Our target is ferrous iron transport protein A, or FeoA, from Bacteroidota, a small protein associated with bacterial iron uptake. The site runs across several strands, their connecting loops and a neighboring helix, and mixes hydrophobic side chains with charged ones.

The target sequence, which may be one domain of the protein: MKLSELKYGETASITGLSDQCRGEARRRLLDLGFVRGTIITVQNISPLGNPIAYSLRDTLIALRKEQADKVFVEREVLKNE

The starting design, a 78-residue minibinder: GLNSSDKKVKIYDKKEYEKEGIEYLEMTIEEAISYLEDELEEAREEGDYERFEAVKFYLSLVKNAENQPPKTLVIFLN

Computed backbone of the complex, before any changes:
């Protein structure tokens, strides 16, 4: 699923970046910790729903929707089947 | 180390990157507030509602950093 699809307070594990995320934009996200296995949480949502602030490691990162659409995640909270 | 600032702000501003080659600006909370207030006024003057609301949101994150700090706050301004 896309990072942009997480709701307020939800937590997920990053699985990768979209092929549409290229060049410097890709490198910046990788440098900030947007790599497989990193845990990320939706911490704040702007009144318009965009941008959204995510907590990742010891950093709070505000991303716009077009950036968050390029991050793939796997939800962590719901484990029961 | 010198000053331990728990409140660092990194602002990625495309204008600074394109103009000066500066990938991001690192600053204190007070400096970030001033930077974003200037951006907010520009958005108001231009009638750019989406940018105005986004910058208001960034300002709220920066102003609240003292109460619930992660160590670093990162903003992609544009």
């Amino acid at each position: 699923m896309k990072l942009s699809e997480l709701k307020y307070g939800e937590t997920a594990s990053i699985t990768g970046l979209s092929d549409q995320c290229r060049g410097e934009a890709r490198r910046r996200l990788l440098d900030l910790g947007f790599v497989r296995g990193t845990i990320i949480t939706v911490q704040n949502i702007s009144p318009l729903g965009n941008p959204i602030a995510y907590s990742l490691r010891d950093t709070l990162i505000a991303l716009r929707k077009e950036q968050a659409d390029k991050v793939f995640v796997e939800r962590e909270v719901l484990k029961n089947e | 180390g010198l000053n331990s600032s728990d409140k660092k702000v990194k602002i990625y501003d495309k204008k600074e990157y394109e103009k000066e080659g500066i990938e991001y600006l690192e600053m204190t909370i007070e400096e970030a507030i001033s930077y974003l207030e200037d951006e907010l006024e520009e958005a108001r003057e231009e009638g750019d509602y989406e940018r105005f609301e986004a910058v208001k949101f960034y300002l709220s994150l920066v102003k609240n950093a003292e109460n619930q700090p992660p160590k670093t706050l990162v903003i992609f301004l544009n």

At the outset, the binder's third strand pairs with the target's backbone from Asp58 to Ala62, while its third helix lies against the target's Asn44 to Ala53. Every structure, and every gain, loss or tie, is computed rather than measured. Each trial makes one or more swaps in the binder and is compared with the running best.

## Trial 1: Position 74

If I had to sum up the prediction for Val74→Phe in a word, it'd be worse. Valine, on the third strand, nestles against the target's Leu32 and Ile61. Phenylalanine keeps the backbone hydrogen bonds and the Leu32 contact but loses Ile61, which suggests that the ring fits this spot less well than a compact, branched side chain. We keep valine.

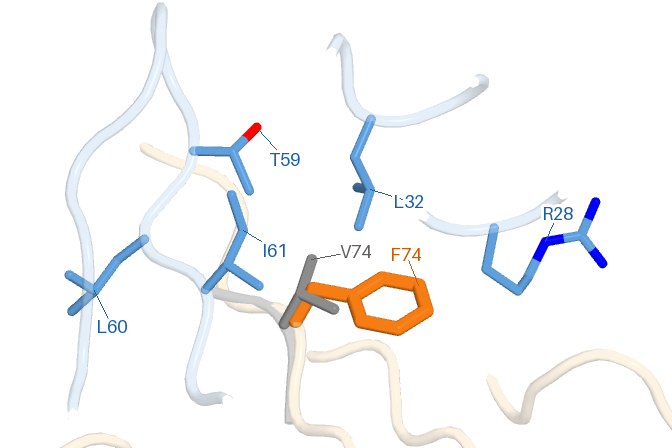
Val74→Phe near the target's Leu32 and Ile61, with the old side chain in gray, the new one in orange and target residues in blue. In every panel, a dashed line is a polar contact in that particular model; the text follows the consensus of the predictions, so the two can differ.

## Trial 2: Position 75

Put simply, Ile75→Gln is predicted to make this binder stick less tightly. Both side chains only graze the target's Ala62, so the contacts don't explain the loss. Perhaps isoleucine, hydrophobic and well suited to strands, supports the binder's own fold. It stays.

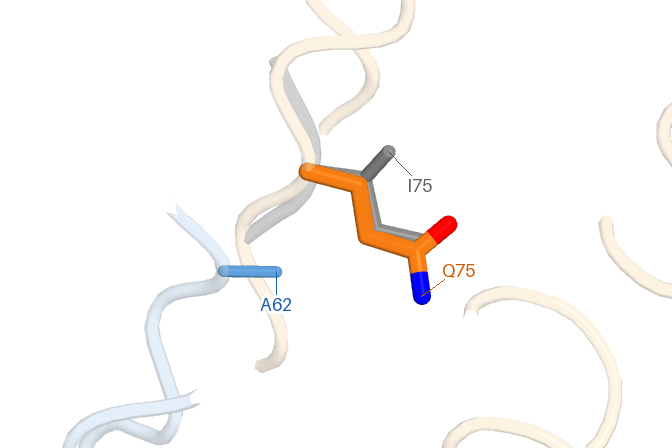
Ile75→Gln beside the target's Ala62.

## Trial 3: Position 16

Glu16→Leu is likely an improvement in predicted binding. Neither residue makes lasting contact with the target from this position in the first helix. The benefit may be indirect, through helix stability or the removal of a negative charge. Leu16 joins the running best.

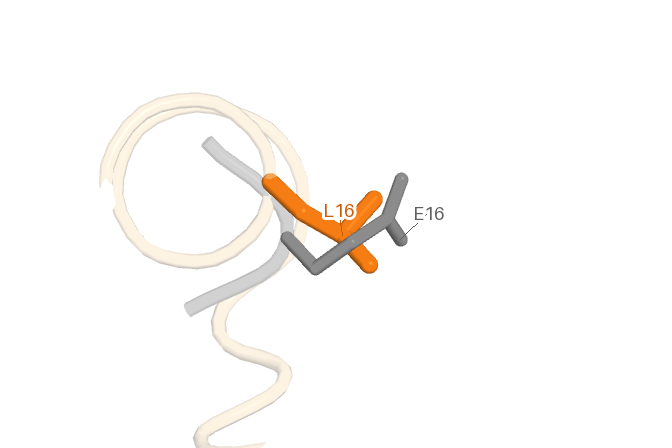
Glu16→Leu, with no target residue near enough to draw.

## Trial 4: Position 23

For Glu23→Tyr, the computed binding outlook is negative. This loop glutamate forms a salt bridge with the target's Arg28. Tyrosine instead rests against Glu24 and Arg28 and hydrogen-bonds to the latter's backbone, while the binder's Tyr49 and Pro70 lose contacts elsewhere. Accommodating the ring may nudge the binder out of place, and we drop the swap.

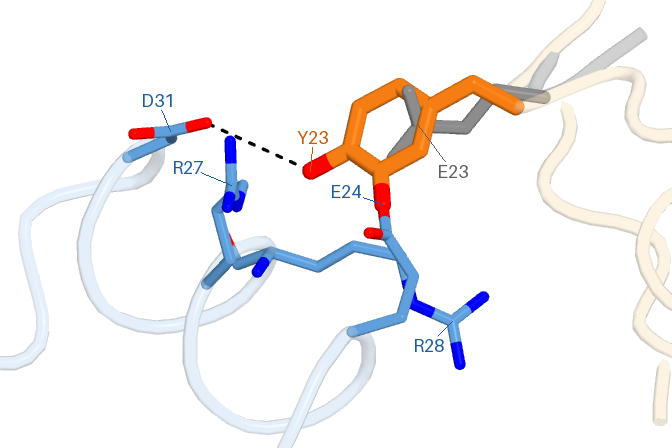
Glu23→Tyr with the target's Glu24, Arg27, Arg28 and Asp31.

## Trial 5: Position 71

The Lys71→Tyr variant is modelled to bind about the same. Lysine's backbone hydrogen bond to the target's Asp58 disappears, tyrosine finds no stable partner, and the binder's Pro70 comes away from the target's Thr59 and Leu60. These loop contacts seem to have some slack. With nothing gained, lysine remains.

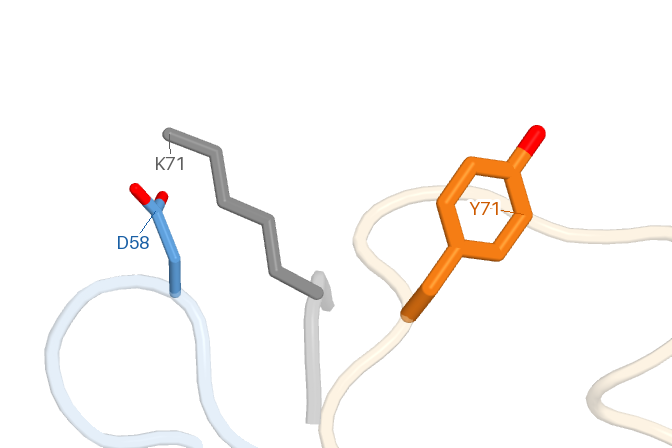
Lys71→Tyr next to the target's Asp58.

## Trial 6: Positions 73 and 74

My summary of the prediction for Leu73→Phe/Val74→Glu is much worse. Phe73 touches the target's Leu60, as leucine does. Glu74 preserves the strand pairing but puts a carboxylate against the target's Leu32, Thr59 and Ile61. Taking a charge out of water into such hydrophobic surroundings is usually costly, though this trial alone can't separate the swaps. The pair is discarded.

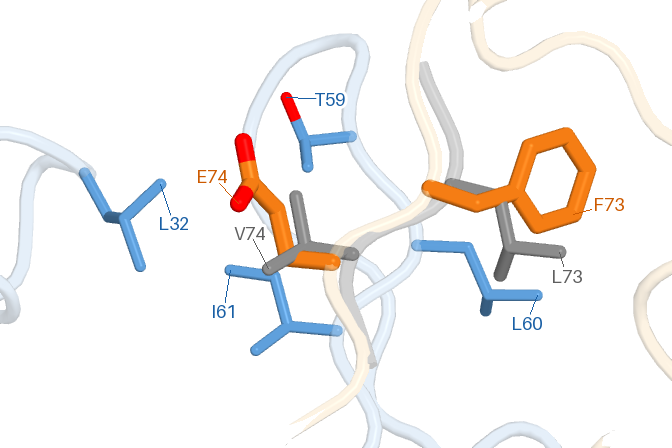
Leu73→Phe/Val74→Glu against the target's Leu32, Thr59, Leu60 and Ile61.

## Trial 7: Positions 12 and 53

In plain terms, Tyr12→Leu/Glu53→Gln is expected to loosen the binder's hold. Leu12 still meets the target's Arg28, and Gln53 still meets its Leu48. Elsewhere, the binder's Glu23 trades its salt bridge with Arg28 for a hydrogen bond involving backbone, and Pro70 leaves the target's Thr59. We can't assign the loss to either swap, and keep neither.

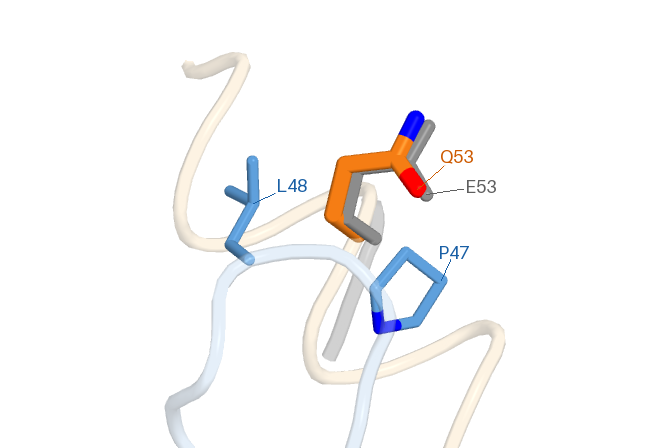
Glu53→Gln near the target's Pro47 and Leu48.

## Trial 8: Position 75

Ile75→Thr is likely a setback for predicted binding. Threonine skims the target's Ala62 just as isoleucine does, but the binder's Leu73 loses the target's Leu60, and Glu23 loses its salt bridge. Threonine is also branched and comfortable in strands, so the missing ingredient may be hydrophobic bulk. Isoleucine stays.

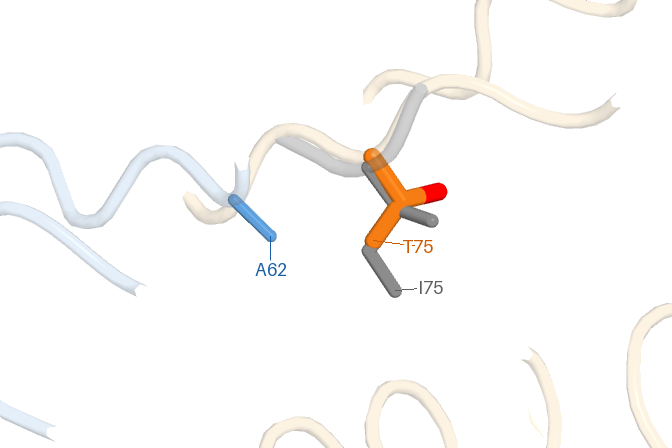
Ile75→Thr alongside the target's Ala62.

## Trial 9: Position 57

The computed binding outlook for Phe57→Gln is strongly negative. From the third helix, phenylalanine spreads over the target's Asn44, Ile45, Ser46, Pro51, Ile52 and Ala53. Glutamine retains Ser46 and Pro51 and reaches Leu48, hydrogen-bonding to its backbone, but gives up the rest. The binder's Tyr49 and Ala54 also lose their contacts. The broad nonpolar ring appears to seat this helix, so we keep it.

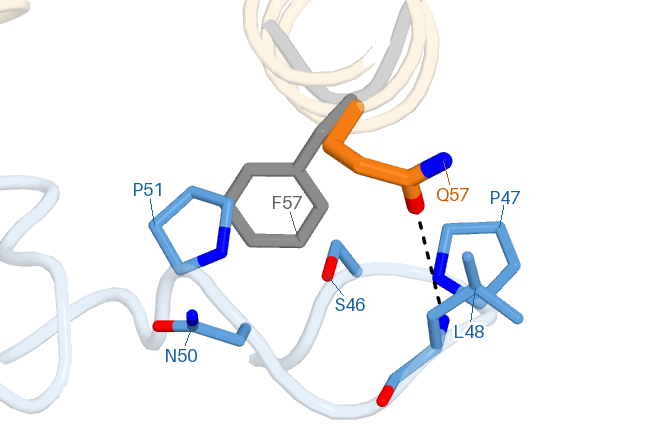
Phe57→Gln near the target's Ser46, Leu48 and Pro51, with the old binder overlaid on the new pose.

## Trial 10: Position 75

For the Ile75→Gly variant, the interface is predicted to bind far worse. Contact with the target's Ala62 is marginal before and after. Glycine removes the side chain and makes the backbone more flexible, so, taken with glutamine and threonine, it suggests that isoleucine steadies the strand the target pairs with. Again we keep Ile75.

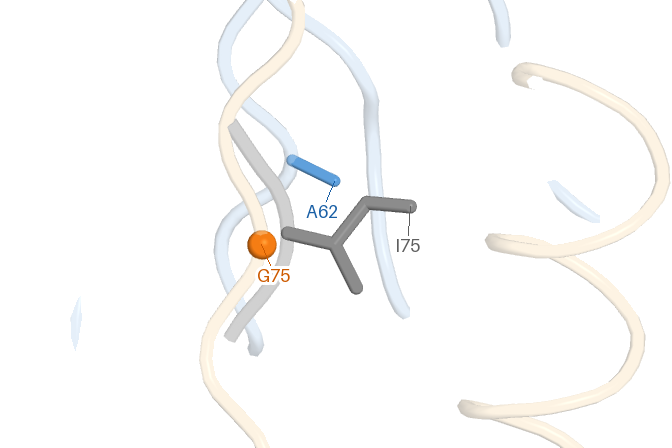
Ile75→Gly and the target's Ala62.

## Trial 11: Position 73

In a word, the prediction for Leu73→Phe is better. The ring lies on the target's Leu60, as leucine does, and may cover it more fully. The binder's Lys71 and Thr72 gain backbone hydrogen bonds to the target's Asp58, and Glu23 forms a salt bridge with its Arg27. Phe73 enters the running best, and its result alone points to Val74→Glu as the problem in trial 6.

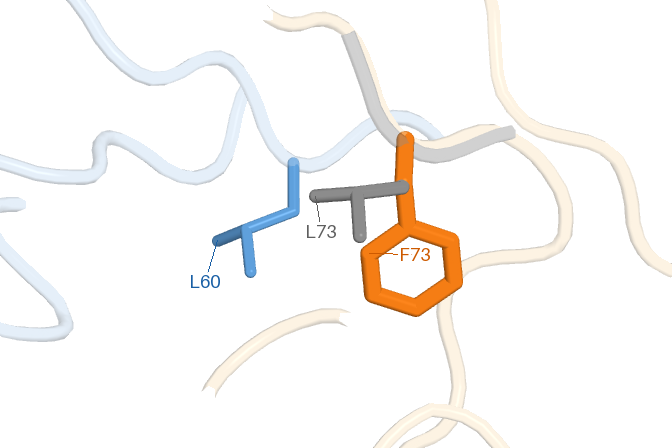
Leu73→Phe by the target's Leu60.

## Trial 12: Positions 51 and 70

Put simply, Arg51→Glu/Pro70→His is predicted to make the binder stick more tightly. Arg51 has no regular partner, whereas Glu51 forms a salt bridge with the target's Arg64, to which the binder's Tyr58 now hydrogen-bonds. His70 keeps proline's contacts with the target's Thr59 and Leu60, reaches Asp58 and hydrogen-bonds to Ser55. Either the charge pairing or the fuller loop contact could be responsible, and both swaps go forward.

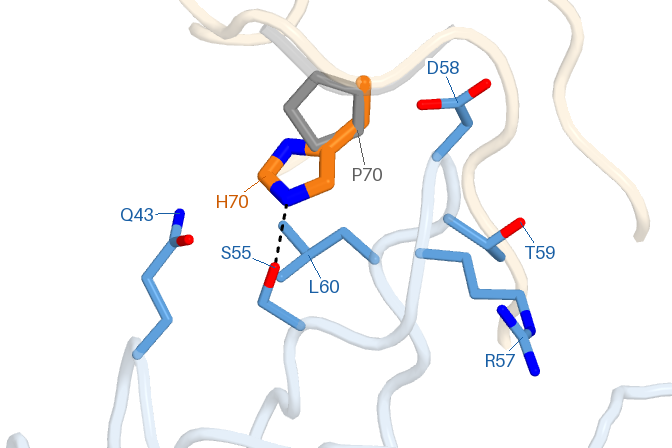
Pro70→His among the target's Ser55, Asp58, Thr59 and Leu60.

## Trial 13: Position 17

Tyr17→His is likely a wash for predicted binding. Either ring merely brushes the target's Glu24, so little seems to be at stake. The binder's Glu23 picks up a salt bridge with the target's Arg28, to no evident benefit. The running best is unchanged.

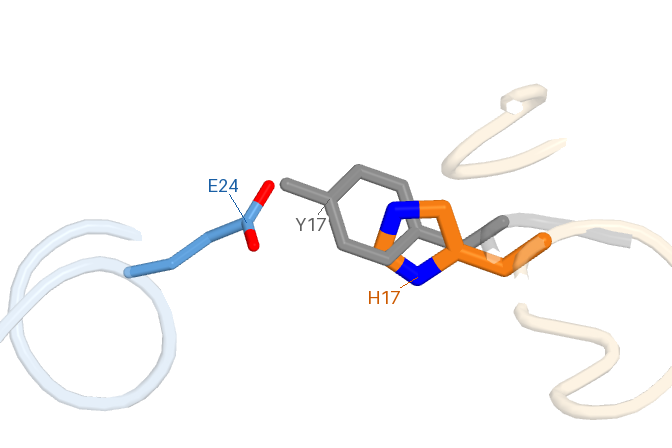
Tyr17→His near the target's Glu24.

## Trial 14: Positions 17 and 58

For Tyr17→Ala/Tyr58→Thr, the computed binding outlook is neutral. Ala17 loses the faint contact with the target's Glu24. Tyr58 rests on the target's Pro51 and Ala62 and hydrogen-bonds to Arg64, while threonine hardly reaches the first two and drops that bond. So Tyr58 may matter less than its contacts imply, unless the other swap compensates. Both tyrosines stay.

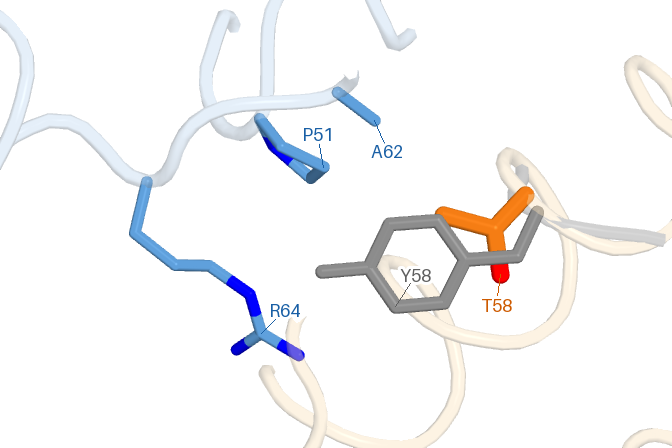
Tyr58→Thr with the target's Pro51, Ala62 and Arg64.

## Trial 15: Position 76

The Phe76→His variant is modelled to bind worse. Phenylalanine sits against the target's Arg28, Leu63 and Gln67, with a backbone hydrogen bond to Arg64. Histidine keeps Leu63 and Gln67 and bonds to the backbone of Ala62, but loses both arginines. Other binder residues gain contacts with Arg28 without making up the difference. This spot seems to prefer the larger, less polar ring, which we retain.

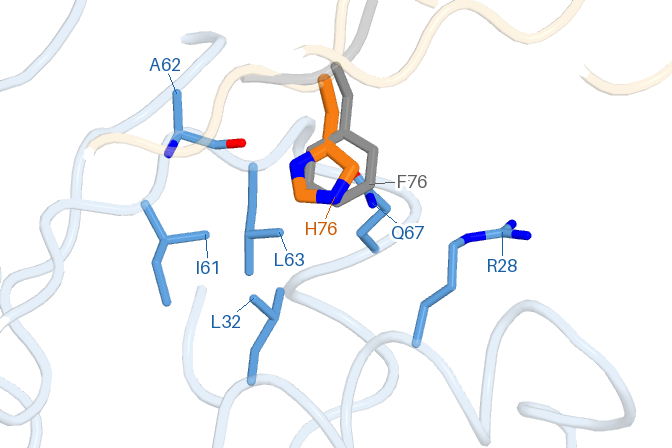
Phe76→His amid the target's Arg28, Ala62, Leu63 and Gln67.

## Trial 16: Positions 23 and 68

If I had to sum up the prediction for Glu23→Gly/Gln68→Met, I'd say neutral. Glycine gives up the salt bridge with the target's Arg27, but also ends a like-charge encounter with its Glu24. Met68 replaces a hydrogen bond to the target's Gln43 with nonpolar contact against Gln43 and Leu60. Gains and losses may be cancelling, and neither swap is adopted.

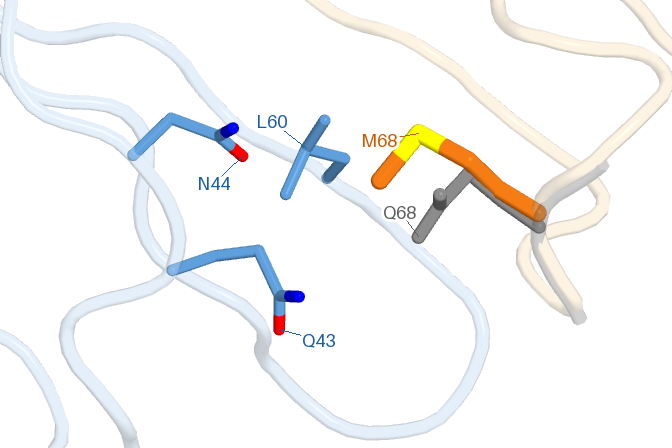
Gln68→Met near the target's Gln43, Asn44 and Leu60.

## Trial 17: Positions 57 and 61

Simply put, Phe57→Tyr/Leu61→Lys is expected to weaken binding. Tyr57 keeps most of phenylalanine's footprint and hydrogen-bonds to the target's Asn44, but loses Ile52. Lys61 also bonds to Asn44, giving up leucine's snug contact with Asn44 and Ala53. The new polar bonds apparently don't repay the lost nonpolar fit, though we can't apportion the cost. We keep the originals.

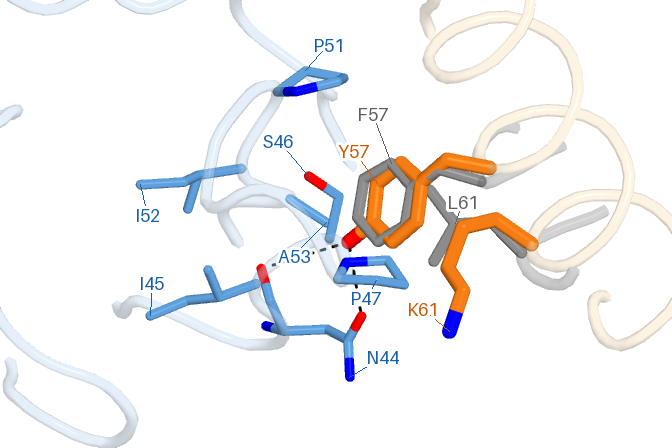
Phe57→Tyr/Leu61→Lys over the target's Asn44, Pro51, Ile52 and Ala53.

## Trial 18: Position 68

Gln68→Met on its own is likely a wash in predicted binding. Again a hydrogen bond to the target's Gln43 gives way to contact with Gln43 and Leu60, evidently an even trade. That suggests Glu23→Gly was also roughly neutral in trial 16, and that tyrosine's trouble at that position was more its bulk than the missing charge. Glutamine stays.

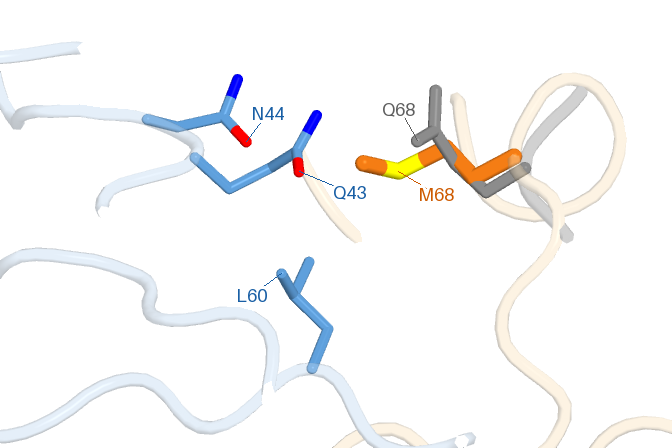
Gln68→Met beside the target's Gln43 and Leu60.

## Trial 19: Positions 49 and 72

The computed binding outlook for Tyr49→Trp/Thr72→Tyr is neutral. Tryptophan loses tyrosine's contact with the target's Leu48. Tyr72 keeps threonine's backbone hydrogen bonds to the target's Asp58 and Leu60 and its contact with Thr59, and also leans on Asp58. The intact strand pairing may be what counts here. Neither swap is carried forward.

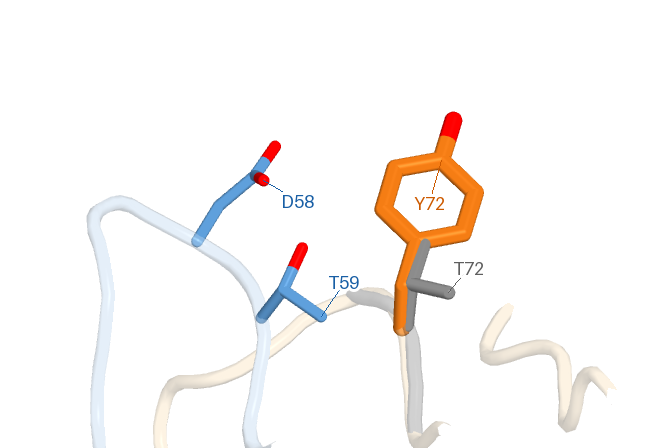
Thr72→Tyr by the target's Asp58 and Thr59.

## What the target wants

The best design overall comes from trial 12 and carries Glu16→Leu/Arg51→Glu/Pro70→His/Leu73→Phe. It is predicted to bind far better than the starting design, with a confidently modelled interface.

Its sequence: GLNSSDKKVKIYDKKLYEKEGIEYLEMTIEEAISYLEDELEEAREEGDYEEFEAVKFYLSLVKNAENQPHKTFVIFLN

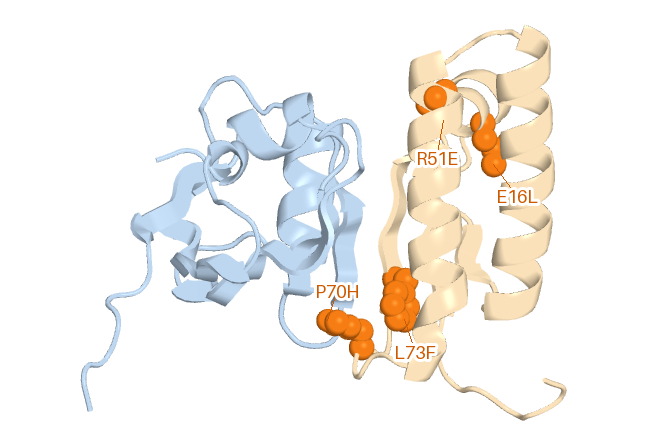
The whole final complex, with the target in pale blue, the binder in pale orange and side chains that differ from the start as orange spheres.

The predictions favor a binder strand that pairs with the target's backbone from Asp58 to Ala62 and offers well-fitted hydrophobic side chains: Phe73 on the target's Leu60, compact Val74 against Leu32 and Ile61, and Phe76 by Arg28, Leu63 and Gln67. On the third helix, they favor Phe57 across the target's Asn44 to Ala53 stretch, with Leu61 beside it. The binder's Ile75 and Leu16 are preferred too, despite little or no target contact.

Around that core, the predictions favor Glu51 facing the target's Arg64 together with His70 reaching its Ser55, a pair tested only jointly. Binder positions 17, 49, 58, 68, 71 and 72 appear more forgiving, although several were changed only in combination.

What the predictions disfavor, in the binder, is a charge or a large ring at 74, a polar residue or glycine at 75, histidine at 76, tyrosine at 23, and exchanging the nonpolar fit around 57 and 61 for hydrogen bonds.